The target was an HTH merR-type domain-containing protein from Alphaproteobacteria.

Target sequence: MAWETRDLTVAEAANMSGLHRATLDVIIHRARHLDVLFSERRKHRRWFSPKDIAVLRVAYDLERAGRDWATALAQSYEHLSQTPPHDALLIVPVMSVSARSGRVVTGLKDITPTASFITLPIGKIAAEIQARCKQLQEAPSVAVQN

Starting minibinder sequence: MELPLELDETLETSEVSEIVFRKIEKAHSEGNPVYIQNDPSKPGNTRVTSFRLDGSPIIAEITRKSSDKSYLKITRRN

Computed backbone of the complex, before any changes:
């Protein structure tokens, strides 16, 4: 499935993100005023792409690490416009006041010391989401539900 | 409600660095973020926390004792 192709249901999105369905529903509700950034409404349903799932999952991880939700969503969206390298790490300052304050590196050797920061394995997260999407397309069976 | 200690000892600083890097790499391999807190007034003093989706942290605390020795405390998360 292409990175930006919005053909996944909310149940499939929860499964592929690794989030419980209830958690994903809260995240979507909190971000509903920006819903075109992470979903598409068609025929009275909300549809998701692999990119949308990664954006919501990474935003959730950033918010749990101390970001406010709007900043977390913006930082996630900014750094997932394209599929990241498998070993990509998103590094953000702990005291971020801007959605653009993070940077993407590959491997721990590329990390320089800073006062305090968060490292997120966005490459691994995106790769796992894409792998689950591929498995669904090739031989869908009973979907795992939350 | 005390978490069990996984490690609590002074070791060679290079050994401490290797242990902590392996913990960070394991957390990343599981898709988990890592929160790295450096104290700029005390170089070599670092607190590392891994966040799981269920909210259970791992805490590793590094205290630099000298150029070649660091104290490492790791509390196992549940």
């Amino acid at each position: 499935m292409a990175w930006e192709t919005r053909d996944l249901t909310v149940a499939e999105a929860a499964n592929m993100s690794g989030l419980h369905r209830a958690t994903l529903d809260v995240i979507i509700h909190r971000a509903r005023h920006l819903d075109v950034l992470f979903s598409e409404r068609r025929k009275h349903r909300r549809w998701f792409s692999p990119k949308d799932i990664a954006v919501l999952r990474v935003a959730y991880d950033l918010e749990r690490a101390g970001r406010d939700w709007a900043t977390a969503l913006a930082q996630s969206y900014e750094h997932l416009s394209q599929t990241p390298p498998h070993d990509a790490l998103l590094i953000v300052p702990v005291m971020s006041v801007s959605a653009r304050s993070g940077r993407v590196v590959t491997g721990l050797k590329d990390i320089t010391p800073t006062a305090s920061f968060i490292t997120l394995p966005i490459g691994k997260i995106a790769a796992e989401i894409q792998a689950r999407c591929k498995q669904l397309q090739e031989a869908p069976s009973v979907a795992v539900q939350n | 409600m005390e978490l069990p200690l996984e490690l609590d000892e002074t070791l060679e600083t290079s050994e401490v660095s290797e242990i902590v890097f392996r913990k960070i790499e394991k957390a990343h391999s599981e898709g988990n973020p890592v929160y790295i807190q450096n104290d700029p007034s005390k170089p070599g003093n670092t607190r590392v926390t891994s966040f799981r989706l269920d909210g259970s942290p791992i805490i590793a605390e590094i205290t630099r004792k000298s150029s070649d020795k660091s104290y490492l405390k790791i509390t196992r998360r549940n």

All structures and binding effects described here were predicted by computation, and none was measured.

## Mutant 1: T46I

T46I ranked lower than the starting design. The threonine, in the binder's third strand, had made no lasting contact with the target, and with isoleucine the complex could not be modelled reliably. No lost contact accounted for this, and the starting design remained the incumbent.

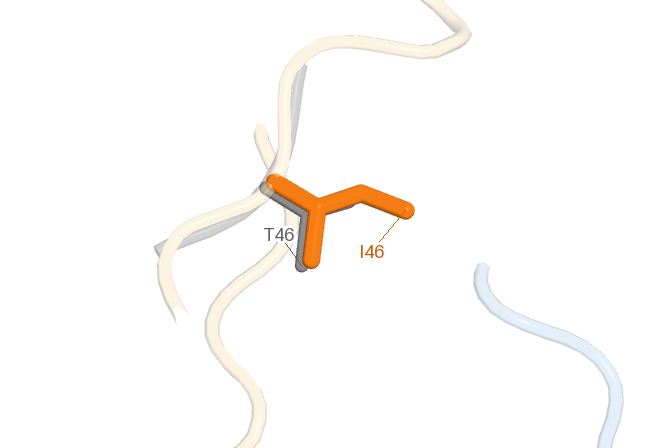
Binder substitution T46I, with the old side chain gray and the new one orange; target residues, blue in these close-ups, are too distant to be drawn here. These views use one predicted model apiece and draw its polar contacts as dashes; the discussion ignores those that don't recur across predictions.

## Mutant 2: N38P, T46I, P57K

This mutant ranked far higher and became the incumbent, carrying all three substitutions forward. In the binder's second strand, N38 had rested against target A115 and hydrogen-bonded through its backbone to S116. Proline gave up that bond but lay along the target loop from P113 to S116. Binder H28, in the first helix, moved its hydrogen bond to the backbone of target T119 and settled against T119 and L120.

Positions 46 and 57, the latter in the fourth strand, stayed clear of the target. A rigid proline ring fitting the loop was a plausible source of the gain, but N38P was never tested alone.

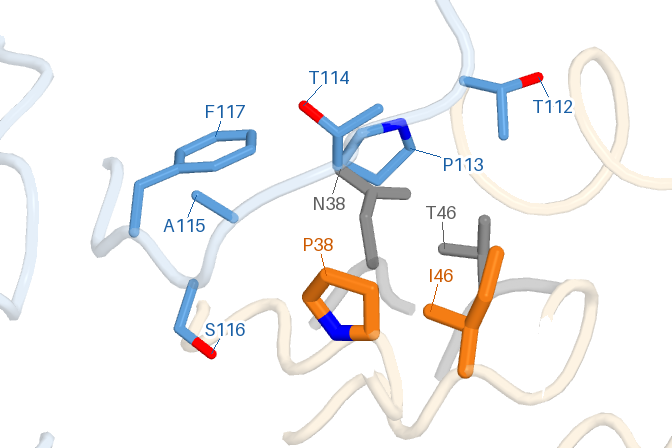
Binder substitutions N38P and T46I, with target residues T112 to F117.

## Mutant 3: S29H, Y35W, L53A

These substitutions ranked far lower than the incumbent. Tryptophan at binder position 35, in the second strand, met target V94 and I118 as tyrosine had, and helix position 29 still only grazed target K124. Shortening binder loop residue L53 removed its contact with target R57, leaving a faint touch on R64, and binder P38 lost target S116. Either the lost packing or the bulkier ring could have contributed.

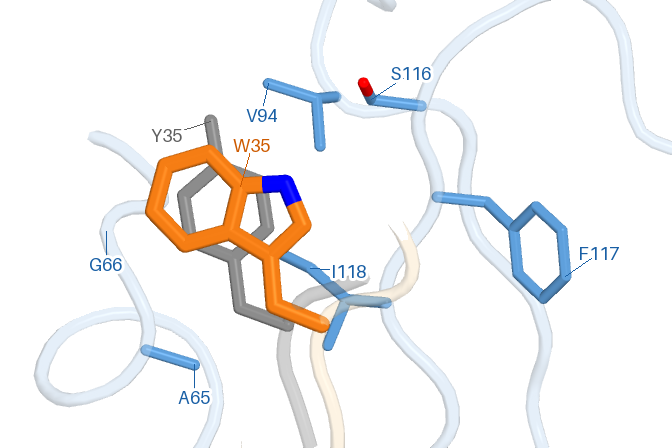
Binder substitution Y35W, with target residues including A65, V94, F117 and I118.

## Mutant 4: Y71R

Y71R fell far below the incumbent in rank. Neither side chain at this position in the binder's fifth strand engaged the target. Elsewhere, binder F21 lost target L108 and H28 lost its packing with T119 and L120, while binder Y35 and Q37 gained contact with A65 and S116, respectively. The effect seemed indirect, perhaps because the tyrosine helped support the binder's fold.

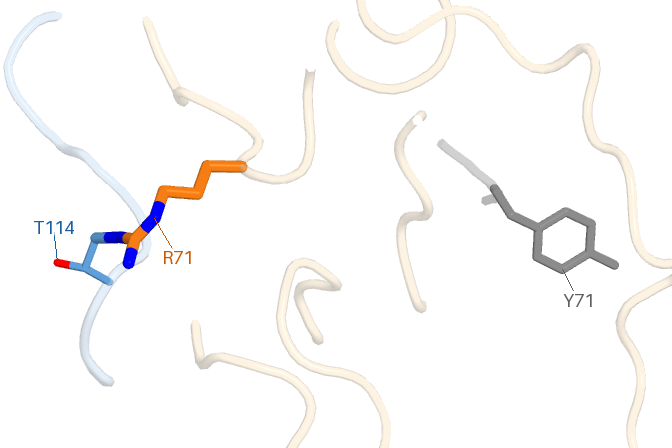
Binder substitution Y71R near target T114, with the old binder laid onto the new pose.

## Mutant 5: S17A, E18Y, F51P

The combination ranked far lower, and no dependable complex emerged. Binder helix residues S17 and E18 had lacked persistent target contacts. F51, in the third strand, had lain against target R64 and A65 and made a backbone hydrogen bond to R64. Proline has no amide hydrogen and often distorts strands, making it a suspect, though the helix changes could not be excluded.

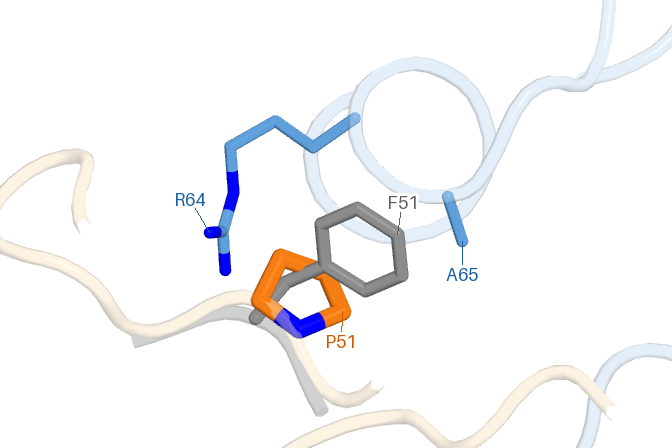
Binder substitution F51P beside target R64 and A65, with the mutant laid onto the earlier design's pose.

## Mutant 6: F51L

On its own, F51L ranked lower. Leucine kept the backbone hydrogen bond to target R64 and the contacts with R64 and A65. Binder H28, however, shifted its bond off the backbone of target T119 and lost packing with T119 and L120, while binder P33 gained L120. A flat ring may have covered the R64 side chain better than leucine did, but the contacts did not establish this.

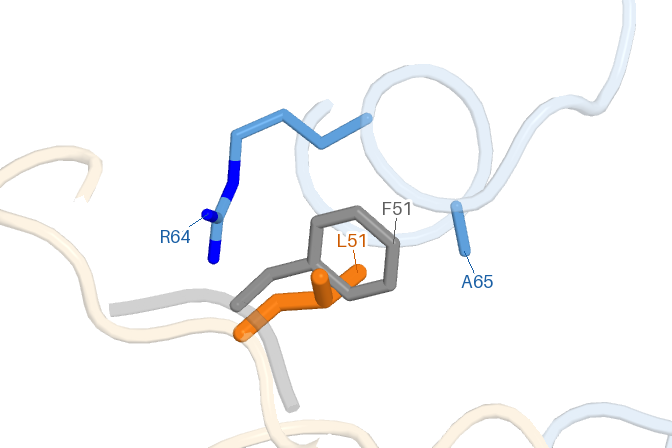
Binder substitution F51L, with target R64 and A65.

## Mutant 7: I24F

A far lower rank followed I24F. The isoleucine, in the binder's first helix, had made a hydrophobic contact with target L108, whereas the phenylalanine version could not be placed with confidence. The larger, rigid ring probably did not fit the space available.

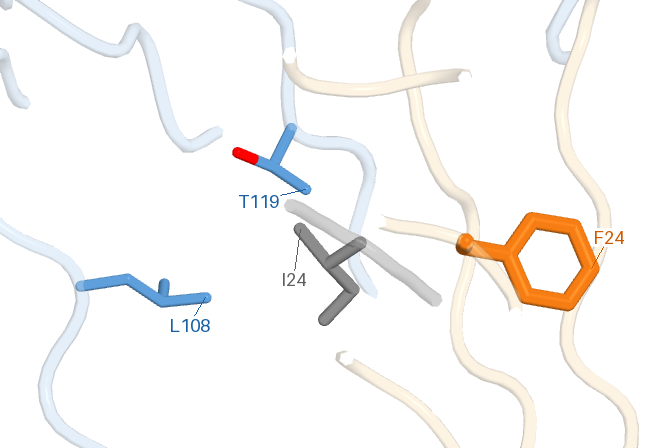
Binder substitution I24F near target L108 and T119, with the mutant laid onto the earlier design's pose.

## Mutant 8: S17I

S17I ranked far lower and left the binding mode uncertain. The serine had held no consistent target contact, so the contacts offered no explanation. A branched, nonpolar side chain may have been awkward at this point in the binder's helix.

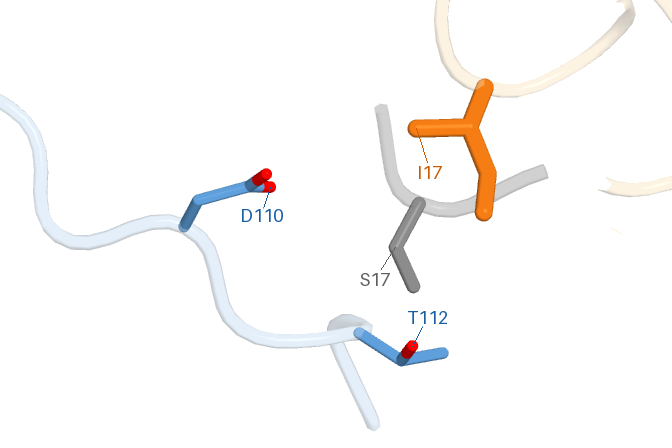
Binder substitution S17I near target D110 and T112, with the mutant laid onto the earlier design's pose.

## Mutant 9: E18N, S29P, F51L

Together these ranked far lower, with no trustworthy model of the complex. Binder E18 had been free of the target, and S29 had only brushed target K124. Proline at 29 might have disturbed the helix beside binder H28. F51L, at the contact with target R64 and A65, had already been unfavorable alone, so the causes could not be separated.

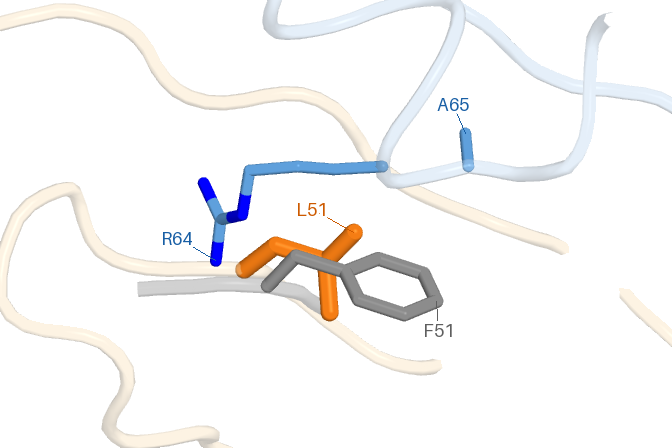
Binder substitution F51L from this combination, with target R64 and A65.

## Mutant 10: S17A, H28I, I36N

The mutant ranked far below the incumbent, and its placement was unresolved. Besides changing S17, it replaced two well-connected binder residues. H28 had nestled among target L89, T119, L120 and P121, bonding to the T119 backbone as an isoleucine side chain cannot. I36, in the second strand, had touched target P113 and F117 and paired with the F117 backbone. Asparagine would have put a polar group against that nonpolar surface.

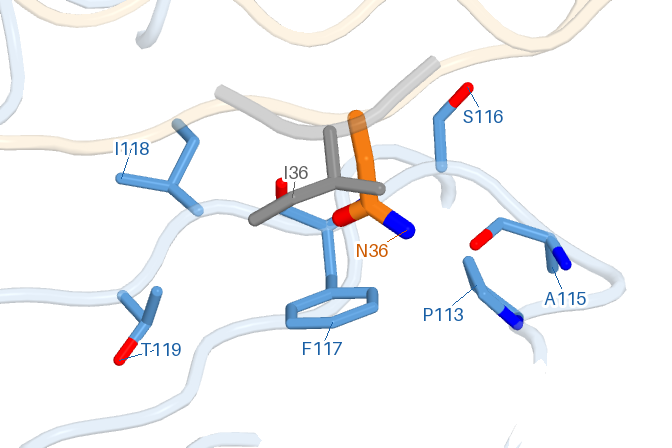
Binder substitution I36N with target residues including P113, F117 and T119, the mutant laid onto the earlier design's pose.

## Mutant 11: N32F, I36G, R52Q

This set ranked far lower and yielded no credible complex. Binder loop residue N32 had scarcely reached target P121, and R52, in the third strand, had bonded to target R64 through its backbone, which glutamine could in principle also do. Glycine at 36 removed the side chain that had met target P113 and F117 and may have loosened the strand, though its share was not isolated.

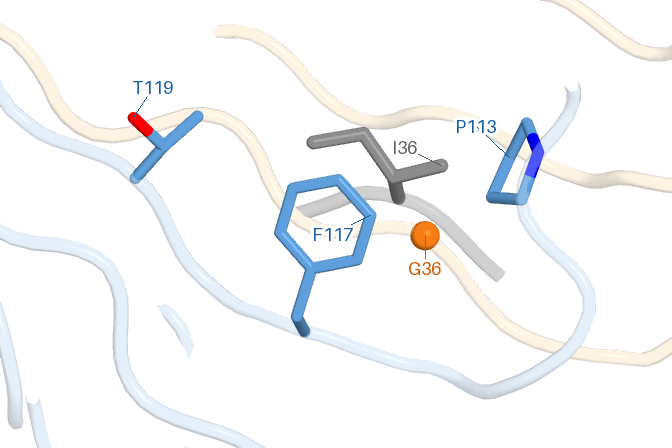
Binder substitution I36G near target P113, F117 and T119, with the mutant laid onto the earlier design's pose.

## Mutant 12: H28Q

H28Q alone ranked far lower, and the binder found no reliable position. Glutamine can donate a hydrogen bond, as histidine had to the backbone of target T119, but it is flexible and lacks a ring. The site formed by target L89, L120 and P121 therefore appeared to need histidine's shape as well as its polarity.

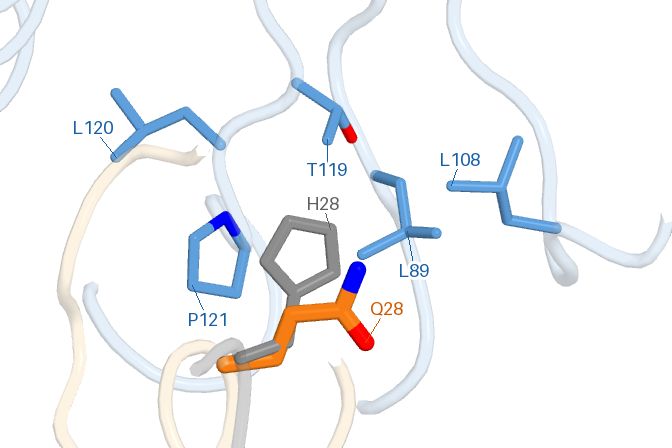
Binder substitution H28Q, with target L89, L108, T119, L120 and P121.

## Mutant 13: E30G, N32D, P38G

The three changes ranked far lower, leaving the arrangement of the chains in doubt. Binder E30, in the helix, and N32 had been marginal neighbors of target K124 and P121, respectively. Glycine at 38 removed the ring that had lain along target P113 to S116. That loss, or the flexibility of two new glycines, could have been responsible.

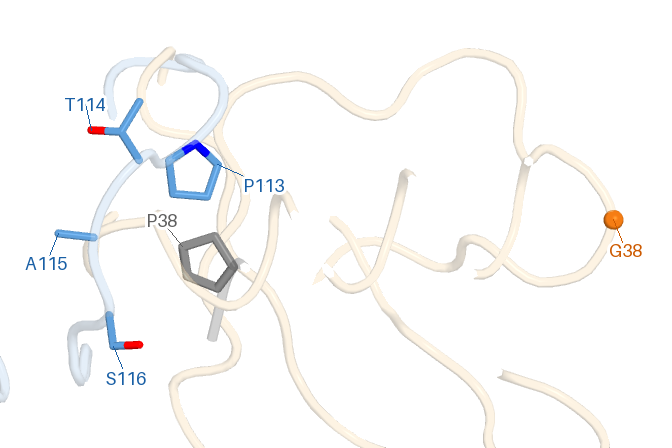
Binder substitution P38G beside target P113 to S116, with the mutant laid onto the earlier design's pose.

## Mutant 14: E30D, Q37F, F51I

This mutant ranked about level with the incumbent, which was retained. Binder D30 lost the faint contact with target K124. Isoleucine at 51 lost A65 and the backbone bond to R64, which it now only skimmed. In the second strand, F37 lay against target V94 and S116, where glutamine had merely brushed S116. Binder Y35 also gained A65, and L53 gained Y60, so gains may have offset losses. H28 shifted as it had with F51L, suggesting that this shift need not lower the rank.

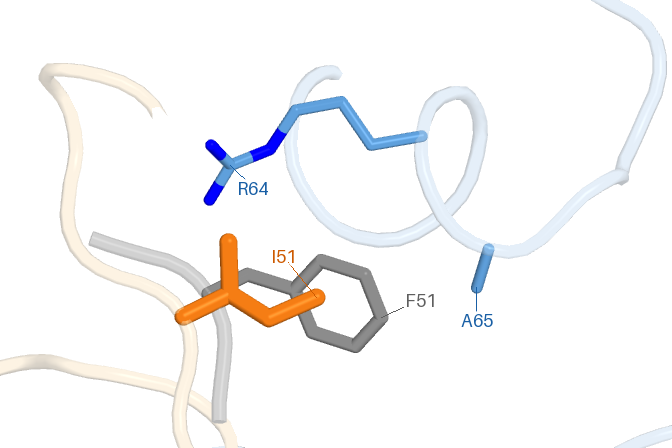
Binder substitution F51I, with target R64 and A65.

## Mutant 15: S17N, F21N, P38Y

The rank was essentially unchanged, and the incumbent stayed. In the binder's helix, N17 made no regular target contact, while N21 still reached target L108. Tyrosine at 38 lay against target P113, A115 and F117 and restored the backbone hydrogen bond to S116. The target loop apparently accepted a ring other than proline, at least in this combination.

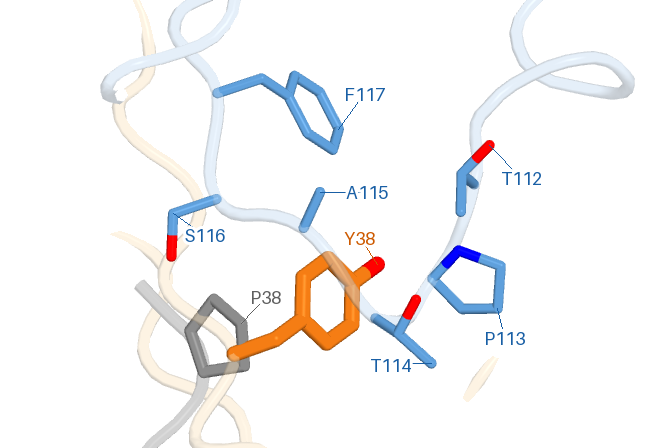
Binder substitution P38Y, with target residues T112 to F117.

## Mutant 16: H28Q, I36F, L53Y

These substitutions ranked far lower and gave no convincing complex. They placed larger rings where binder I36 had met target P113 and F117, and where L53 had met R57. Since H28Q alone had caused a similar drop, little could be inferred about either aromatic replacement.

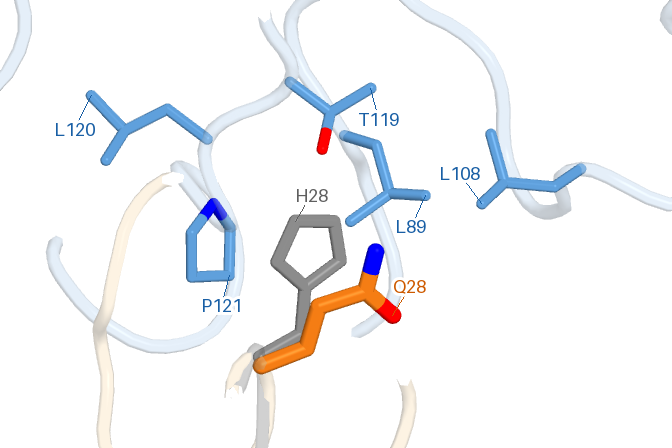
Binder substitution H28Q from this combination, with target L89, L108 and T119 to P121.

## Mutant 17: Y35L

Y35L ranked higher and was carried forward in the new incumbent. The binder's tyrosine had pressed against target V94 and I118, whereas leucine made only light contact with these and with A65 and F117. A smaller nonpolar side chain may have let the second strand settle more comfortably against this hydrophobic patch. Firmer contact was evidently not required for a higher rank.

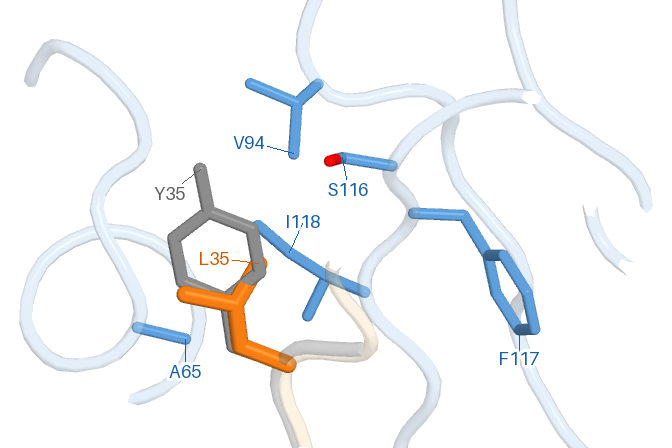
Binder substitution Y35L, with target A65, V94 and S116 to I118.

## Mutant 18: P33E

With P33E, the design ranked far lower and could not be confidently positioned. The proline, in the binder loop leading into the second strand, had rested against target D61. Glutamate probably brought like charges together, and it may also have relaxed a loop that proline had held in shape.

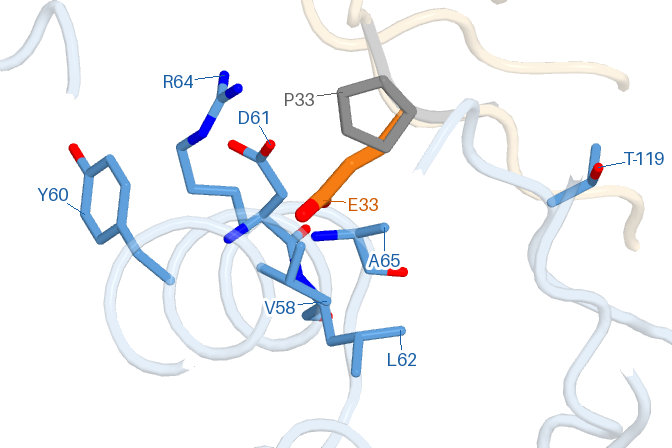
Binder substitution P33E with target residues including Y60, D61 and R64, the mutant laid onto the earlier design's pose.

## Mutant 19: F21L, L35F, P38E

This combination ranked far lower than the incumbent. Binder F21 had lain against target L108 and I111, but leucine only grazed L108. Phenylalanine at 35 pressed more firmly on target V94, F117 and I118. Glutamate at 38 exchanged the packing along P113 to S116 for a hydrogen bond to the T114 backbone. The lost packing at 21 and 38, or renewed bulk at 35, might each have mattered.

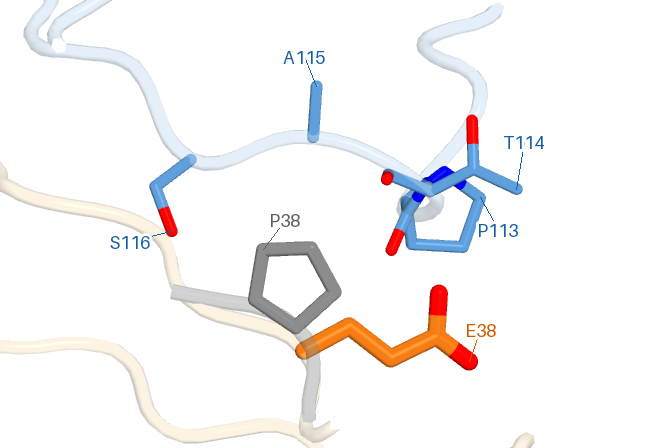
Binder substitution P38E, with target residues P113 to S116.

## What the predictions favor

The best design was mutant 17, which carried Y35L, N38P, T46I and P57K. It ranked far higher than the start, and its interface was predicted with confidence.

Final sequence: MELPLELDETLETSEVSEIVFRKIEKAHSEGNPVLIQPDPSKPGNIRVTSFRLDGSKIIAEITRKSSDKSYLKITRRN

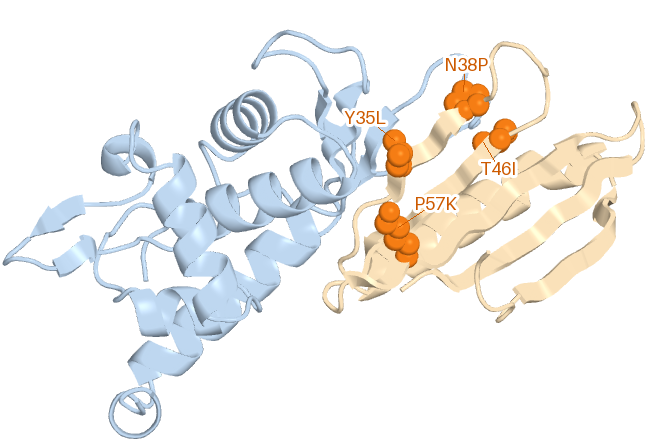
The whole final complex, with the target pale blue, the binder pale orange and the side chains that differ from the start as orange spheres.

The predictions favored a binder strand paired with the target's own, through backbone hydrogen bonds from V34 to target T119 and from I36 to target F117. Along that strand they favored leucine over an aromatic ring at 35, retention of isoleucine at 36, and a ring at 38 against the target's P113 to S116 loop. The evidence for 36 and 38 came only from combined substitutions.

On the binder's helix, the preferred residues were histidine at 28, combining packing with a bond to the T119 backbone, and isoleucine at 24 against target L108. F21 covered L108 and I111, though asparagine was tolerated in one combination. In the final model S17 bonded to the backbone of target I111, consistent with a small polar residue suiting that position. Facing the target's helix, binder P33 met D61, F51 met R64 and A65, and L53 met R57, supported by backbone bonds from G31 to R57 and from F51 and R52 to R64.

The predictions argued against an acidic residue at 33, extra bulk at 24, isoleucine at 17, glutamine at 28 and, less strongly, leucine at 51. Every mutant that introduced glycine also ranked far lower, always alongside other changes. Even binder Y71, which made no lasting target contact, appeared worth keeping.